# Side-chain replacements in a minibinder against a DUF1508 protein

## The starting design

The starting design is a helical minibinder of 94 residues that rests mainly on helices of its target, a bacterial DUF1508 domain-containing protein. Every structure and outcome here comes from computation, with nothing measured in an experiment.

Target sequence: MAKFVVKKTSTGFKFDLKAGNGETIATSEVYSTEKSCLNGVESVKVNAPIANYEDLTEEPVKPAVNPKFEMYEDKAGEFRFRLKARNGEIIATSEGYKAKASCLNGIESVRKNAPVATMESVL

Starting binder sequence: MAKERLKKALERLIKKYGFEPEAKRLKRVFDIFFDLYEEGLAEEVLKFMESEERLRLLASAVAGKAEGVDEEYFERFKRFIREIAEEIRREAAQ

Predicted structure:
Amino acid sequence: MAKFVVKKTSTGFKFDLKAGNGETIATSEVYSTEKSCLNGVESVKVNAPIANYEDLTEEPVKPAVNPKFEMYEDKAGEFRFRLKARNGEIIATSEGYKAKASCLNGIESVRKNAPVATMESVL
Amino acid sequence: MAKERLKKALERLIKKYGFEPEAKRLKRVFDIFFDLYEEGLAEEVLKFMESEERLRLLASAVAGKAEGVDEEYFERFKRFIREIAEEIRREAAQ
């Protein structure tokens, strides 16, 4: 079963979304309060299944409106995604993927797992 | 087969409750939920639909209104969701 893992950091609170195999498929920014972090979890649960998709590596880029996953290429040449809420806030990000297809699979994994993921606190 | 019946029920209910403007986003969400149903996760999908907090976020997202939707809209949305949840329960009881 997929899960959100909410944890305290030195500067606040953050979550990871883990797939059923334990792989971290998305992470959050650091929130100043536990409540805002939990609101971020709920935002990912609702936005992931409905988000549009924008591939920033295309030329020309085909713009999409928020909420959306944005795919981009990092400085190391790896593919990453970020999930933006309706207001443009980045509510989840990925690690780097060597292949675009793997990054696309990561996006689809977030769409499917987030709505049904359980919650685990390690506070 | 159950997924196709559920998709037809979704289309009927979108029309019944007047959510044609939101149809594209609703179909995207429910395509995922119906896949999860077919994977044996009907209970998890139903739990999602029982959370008023999550339904308020979902209504805001499908309506495209970051500030949220008014209460008349949200009550209509909840009735719509309740009927789809019942369709899922009916299919799961087969």

On binder helix 2, R28 hydrogen-bonds to target N52 and the backbone of target I50. Binder V29, I32, F33 and L36 lie along target I50, P49, R111, P115, K112 and V116, while binder E39 forms a salt bridge with target K112.

Helix 3 sets binder E44 against target V116, and binder F48 against target K45 and P115. On helix 4, binder R54 pairs with target E42, binder L57 and L58 cover target V46, and binder A61 meets target I50. In the following loop, binder A66 touches target R86.

## Trial 1: I32M

I32M, on binder helix 2, gives a large predicted loss. The isoleucine rests against target P49 and R111, whereas the methionine variant cannot be placed reliably. A compact, branched side chain may fit here better than a long, flexible one.

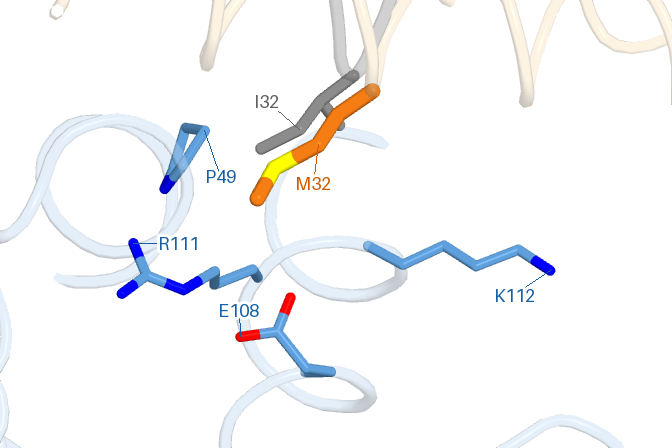
I32M near target P49, E108, R111 and K112, with the old side chain gray, the new one orange and target residues blue. Only one of the repeated predictions is pictured each time, with dashes for its possible hydrogen bonds; the discussion ignores those that don't recur across predictions.

## Trial 2: L36W

L36W, a turn further along, brings a predicted loss. Leucine lies against target K112 and V116. With tryptophan the binder sits differently, and the new residue meets target N52, V65 and P67 and hydrogen-bonds to the backbone of target N66. The ring may be too bulky for the original arrangement.

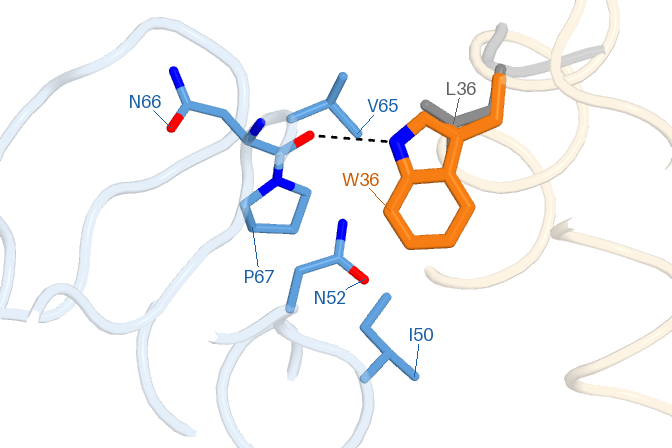
L36W with target I50, N52, V65, N66 and P67, the old binder overlaid on the new pose.

## Trial 3: A61I

A61I, on helix 4, produces a large predicted loss. Alanine touches target I50 with just a methyl group, and the isoleucine variant has no dependable docking position. Crowding is a plausible cause.

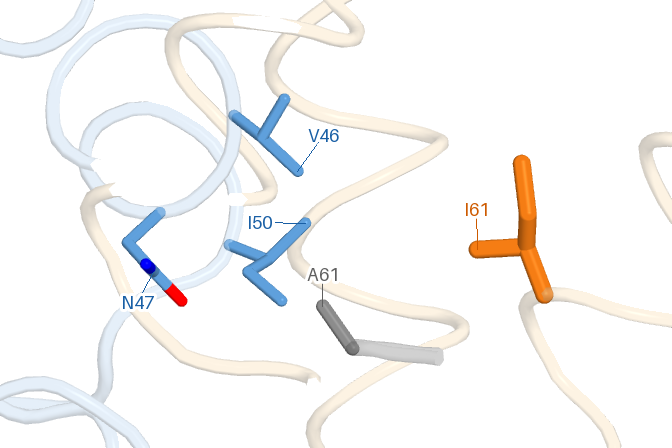
A61I overlaid on the earlier pose, with target V46, N47 and I50.

## Trial 4: L36E

L36E results in a predicted loss. The leucine's contacts with target K112 and V116 give way to an uncertain placement. Although glutamate could in principle pair with that lysine, this trial and L36W suggest that the site prefers a medium-sized nonpolar group.

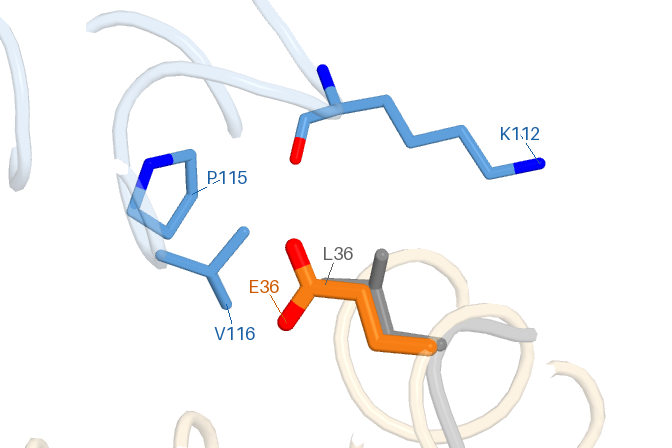
L36E overlaid on the earlier pose, with target K112, P115 and V116.

## Trial 5: V29A

V29A, on helix 2, yields a predicted gain. Valine contacts target I50, while alanine contacts the neighboring P49. The smaller side chain may let the helix settle more comfortably, and alanine also favors helical structure more than valine does. V29A is carried forward in the best design so far.

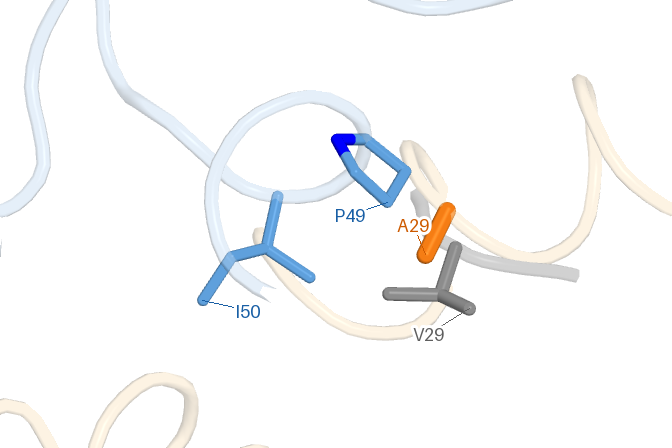
V29A beside target P49 and I50.

## Trial 6: I32T

With I32T, the predicted loss is large. Isoleucine's packing against target P49 and R111 is again exchanged for an unreliable pose. Threonine keeps the branching but is smaller and polar, and methionine is nonpolar but unbranched, so both shape and hydrophobicity probably matter.

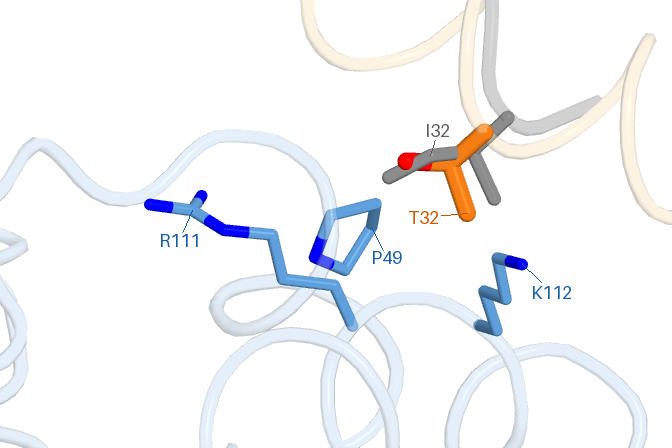
I32T near target P49, R111 and K112.

## Trial 7: R28Y

R28Y, on helix 2, causes a large predicted loss. Despite the nearby positive charge of target R111, the arginine lies along target P49, I50 and A51, hydrogen-bonding to the I50 and A51 backbone and to target N52. Tyrosine touches target I50 and hydrogen-bonds to target R111, and binder L58 also reaches that isoleucine. These contacts apparently cannot replace the arginine's hydrogen-bond network.

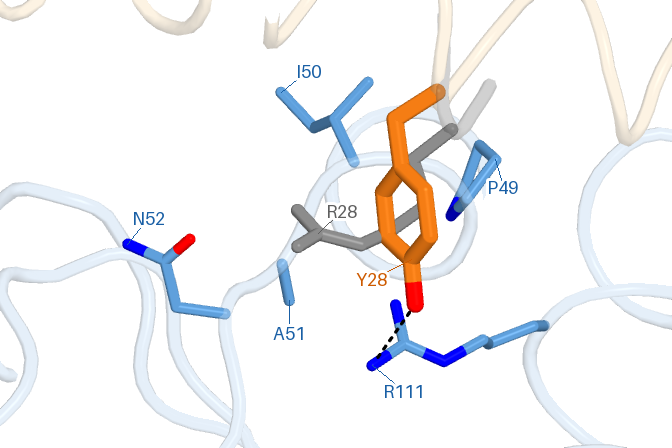
R28Y with target P49, I50, A51, N52 and R111.

## Trial 8: R54F

R54F, on helix 4, leads to a large predicted loss. Arginine bridges to target E42 and leans on target V46. Phenylalanine touches target V46 and I50 but cannot form the salt bridge.

Contacts also shift elsewhere. Binder F33 and L57 reach target I50, and binder L41 reaches target V116. Binder R28 loses its packing and backbone hydrogen bond with target I50, and binder A29 leaves target P49. The arginine may therefore help align the whole interface.

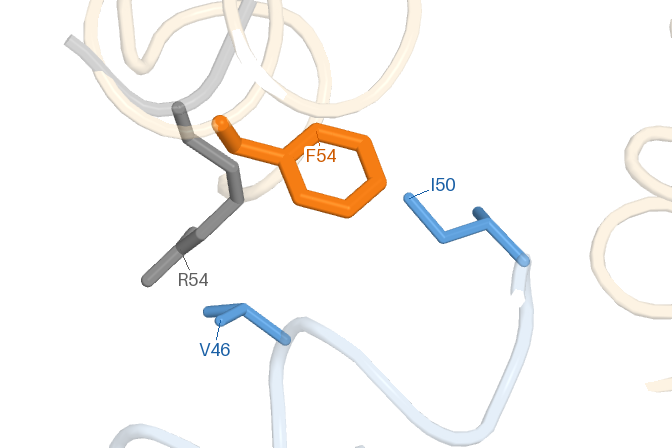
R54F with target V46 and I50, the old binder overlaid on the new pose.

## Trial 9: E44Q

E44Q, on helix 3, leaves the prediction essentially unchanged. Glutamate and the similarly shaped glutamine both rest on target V116, suggesting that the charge matters little. The replacement is not kept.

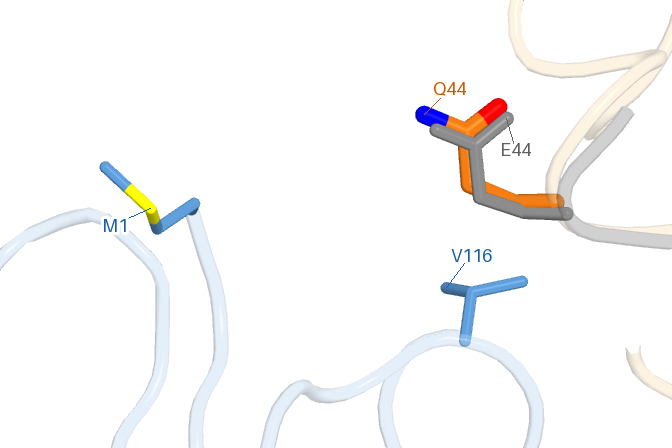
E44Q near target M1 and V116.

## Trial 10: E39D

E39D, on helix 2, comes out as a predicted loss. Both acids form a salt bridge with target K112, so the contacts alone do not explain it. The shorter aspartate may reach the lysine with poorer geometry.

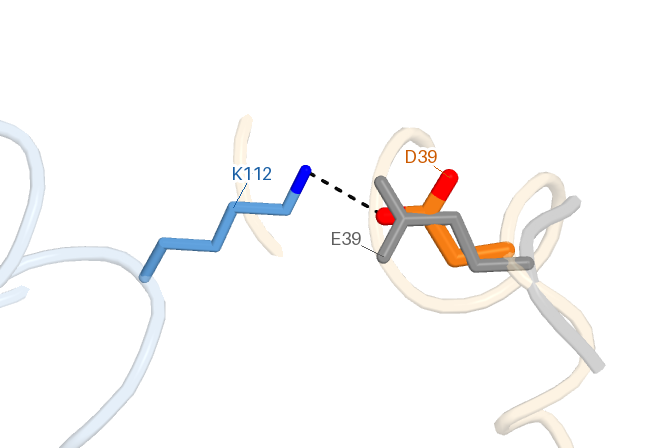
E39D beside target K112.

## Trial 11: G64Y

For G64Y, in the loop after helix 4, a large loss is predicted. Glycine has no consistent target contact, while tyrosine reaches target V65. The added contact does not account for the loss, but glycine allows backbone angles that this loop may need.

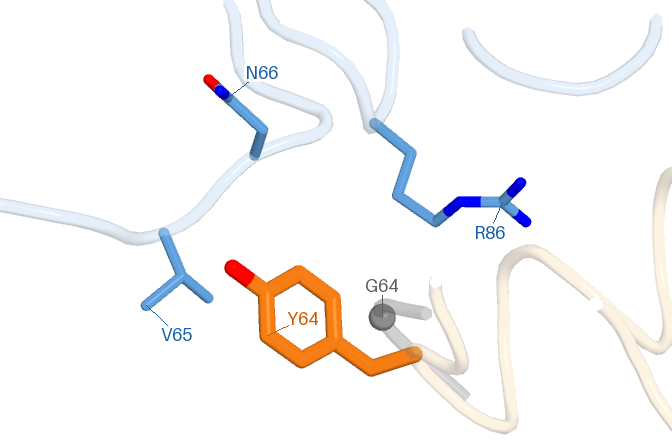
G64Y with target V65, N66 and R86.

## Trial 12: L58F

L58F, on helix 4, produces a large predicted gain. Both side chains sit against target V46, and the contact between binder V62 and target I50 fades. No new partner explains the gain, though the broad aromatic ring may cover the valine more fully. L58F joins V29A in the best design so far.

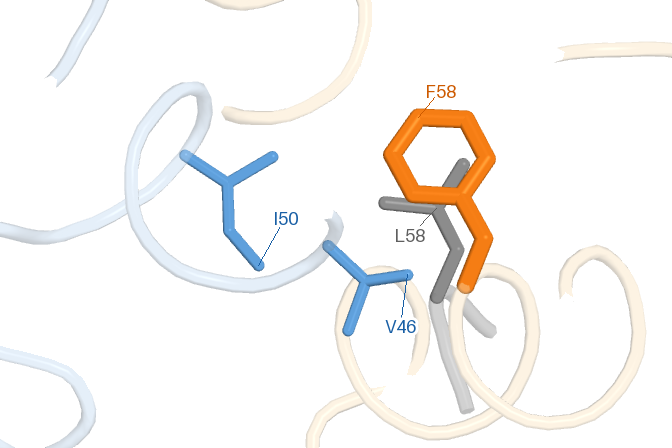
L58F beside target V46 and I50.

## Trial 13: L41M

L41M, on helix 3, gives a predicted loss. Leucine makes no lasting contact with the target, whereas methionine touches target M1 and V116. The reason is unclear, although leucine might better support the binder's own fold.

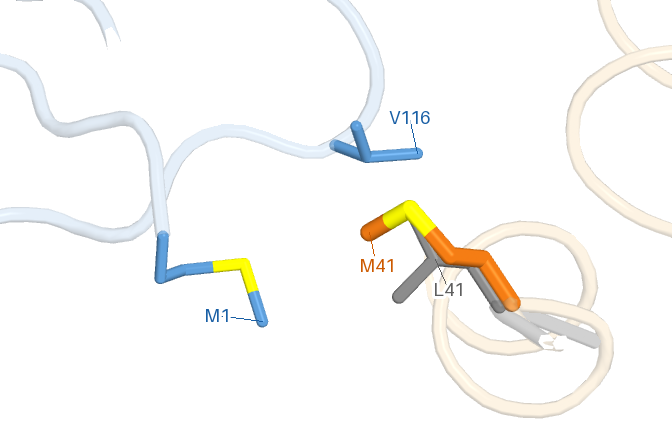
L41M near target M1 and V116.

## Trial 14: V62A

V62A, on helix 4, registers a predicted loss. Either residue only grazes target I50, but other contacts move. Binder R28 shifts its packing from target P49 to A51, binder A29 gains target I50, binder F33 gains target P49, and binder F48 leaves target K45. The valine may act indirectly by keeping the helices in position.

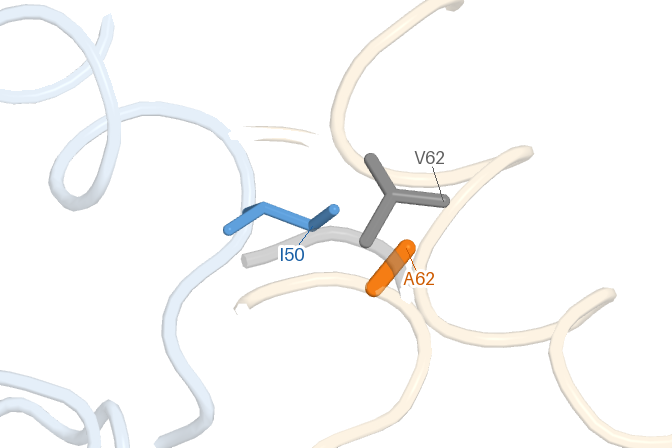
V62A beside target I50.

## Trial 15: D35E

D35E, on helix 2, makes no appreciable difference to the prediction. Aspartate has no persistent target partner, and the longer glutamate lies against target K112. That lysine already pairs with binder E39, which may leave little to gain. The binder keeps D35.

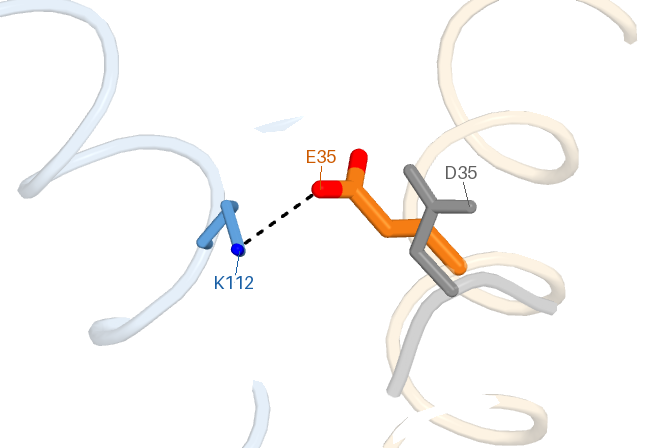
D35E beside target K112.

## Trial 16: L57F

L57F, on helix 4, brings a large predicted loss. Leucine touches target V46, and phenylalanine touches both V46 and E42 of the target. The ring may crowd the glutamate that binder R54 pairs with. The same replacement can thus have opposite effects at adjacent positions, which point in different directions from a helix.

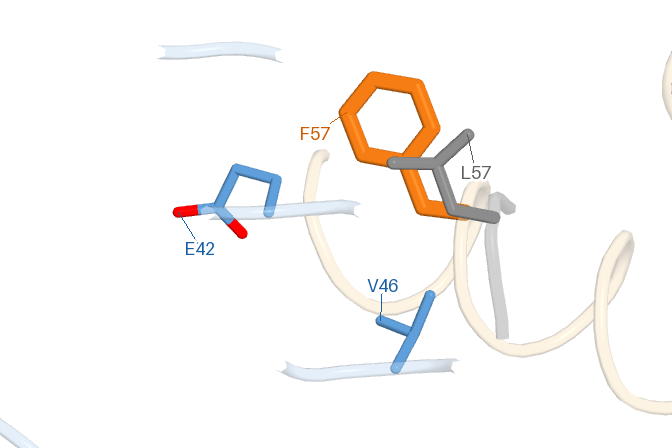
L57F with target E42 and V46.

## Trial 17: R54K

R54K results in a large predicted loss. Lysine keeps the salt bridge to target E42 and stays near the like charge of target K45, but gives up the contact with target V46.

Elsewhere, binder R28 trades its backbone hydrogen bond to target A51 for simple packing, and binder F58 reaches target I50. Binder F48 leaves target K45, and the binder G64 backbone loses a hydrogen bond to target R86. Read alongside R54F, this suggests that the position needs both charge pairing and packing, which arginine supplies together.

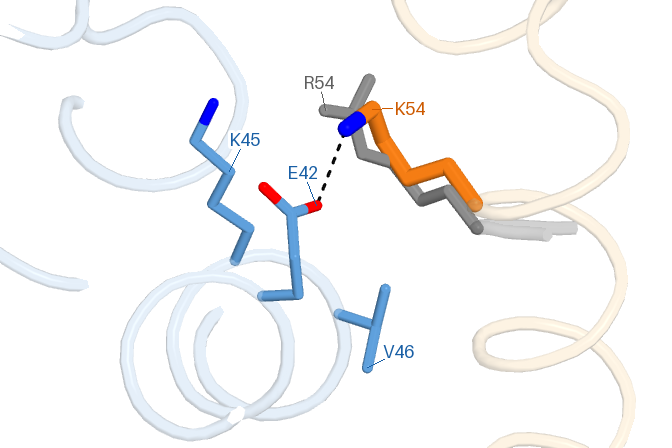
R54K with target E42, K45 and V46.

## Trial 18: E39K

For E39K, the prediction is a loss. The salt bridge with target K112 becomes a meeting of positive charges, and binder L36 also loses contact with that lysine. Repulsion is the likely cause here, while E39D suggests that reach matters as well.

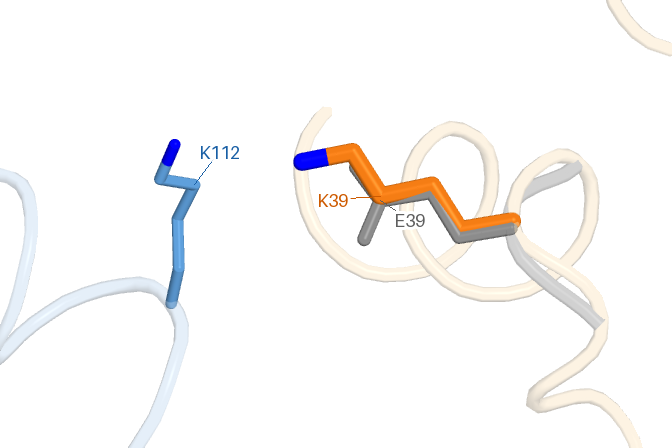
E39K beside target K112.

## The final design: V29A/L58F

The best design overall carries V29A/L58F. It shows a large predicted gain over the start, and its interface is modelled with confidence.

Final binder sequence: MAKERLKKALERLIKKYGFEPEAKRLKRAFDIFFDLYEEGLAEEVLKFMESEERLRLFASAVAGKAEGVDEEYFERFKRFIREIAEEIRREAAQ

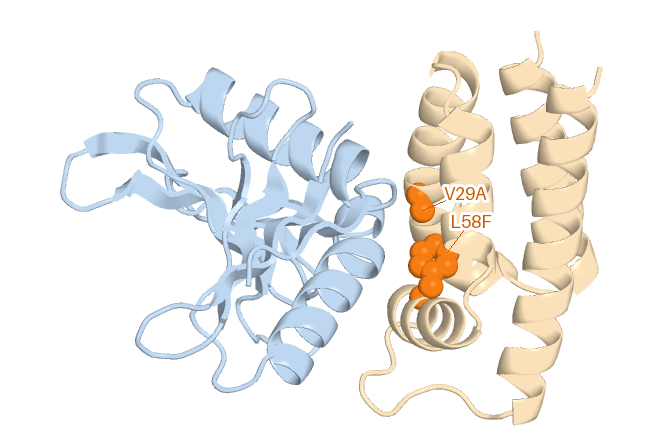
The final complex, with the target pale blue, the binder pale orange and the V29A/L58F side chains as orange spheres.

## What this target wants from a binder

The predictions favor closely fitted nonpolar side chains over target V46, P49, I50, P115 and V116. On the binder, that means small alanines at 29 and 61, isoleucine at 32, leucines at 36 and 57, and phenylalanine at 58. Binder F33 and F48 also cover this surface, though no trial tests them.

Around that patch, the predictions favor binder R28 for hydrogen bonds to the target backbone and N52, binder R54 for target E42 and V46, and binder E39 for target K112. Binder positions 35 and 44 tolerate the conservative replacements tried.

They disfavor added bulk at binder positions 36, 57, 61 and 64, polar replacements at 32 and 36, exchanging either interface arginine at 28 or 54, and a shorter or positive side chain at 39. They also favor keeping binder L41 and V62, despite how little these touch the target. An added contact is no assurance of a predicted gain.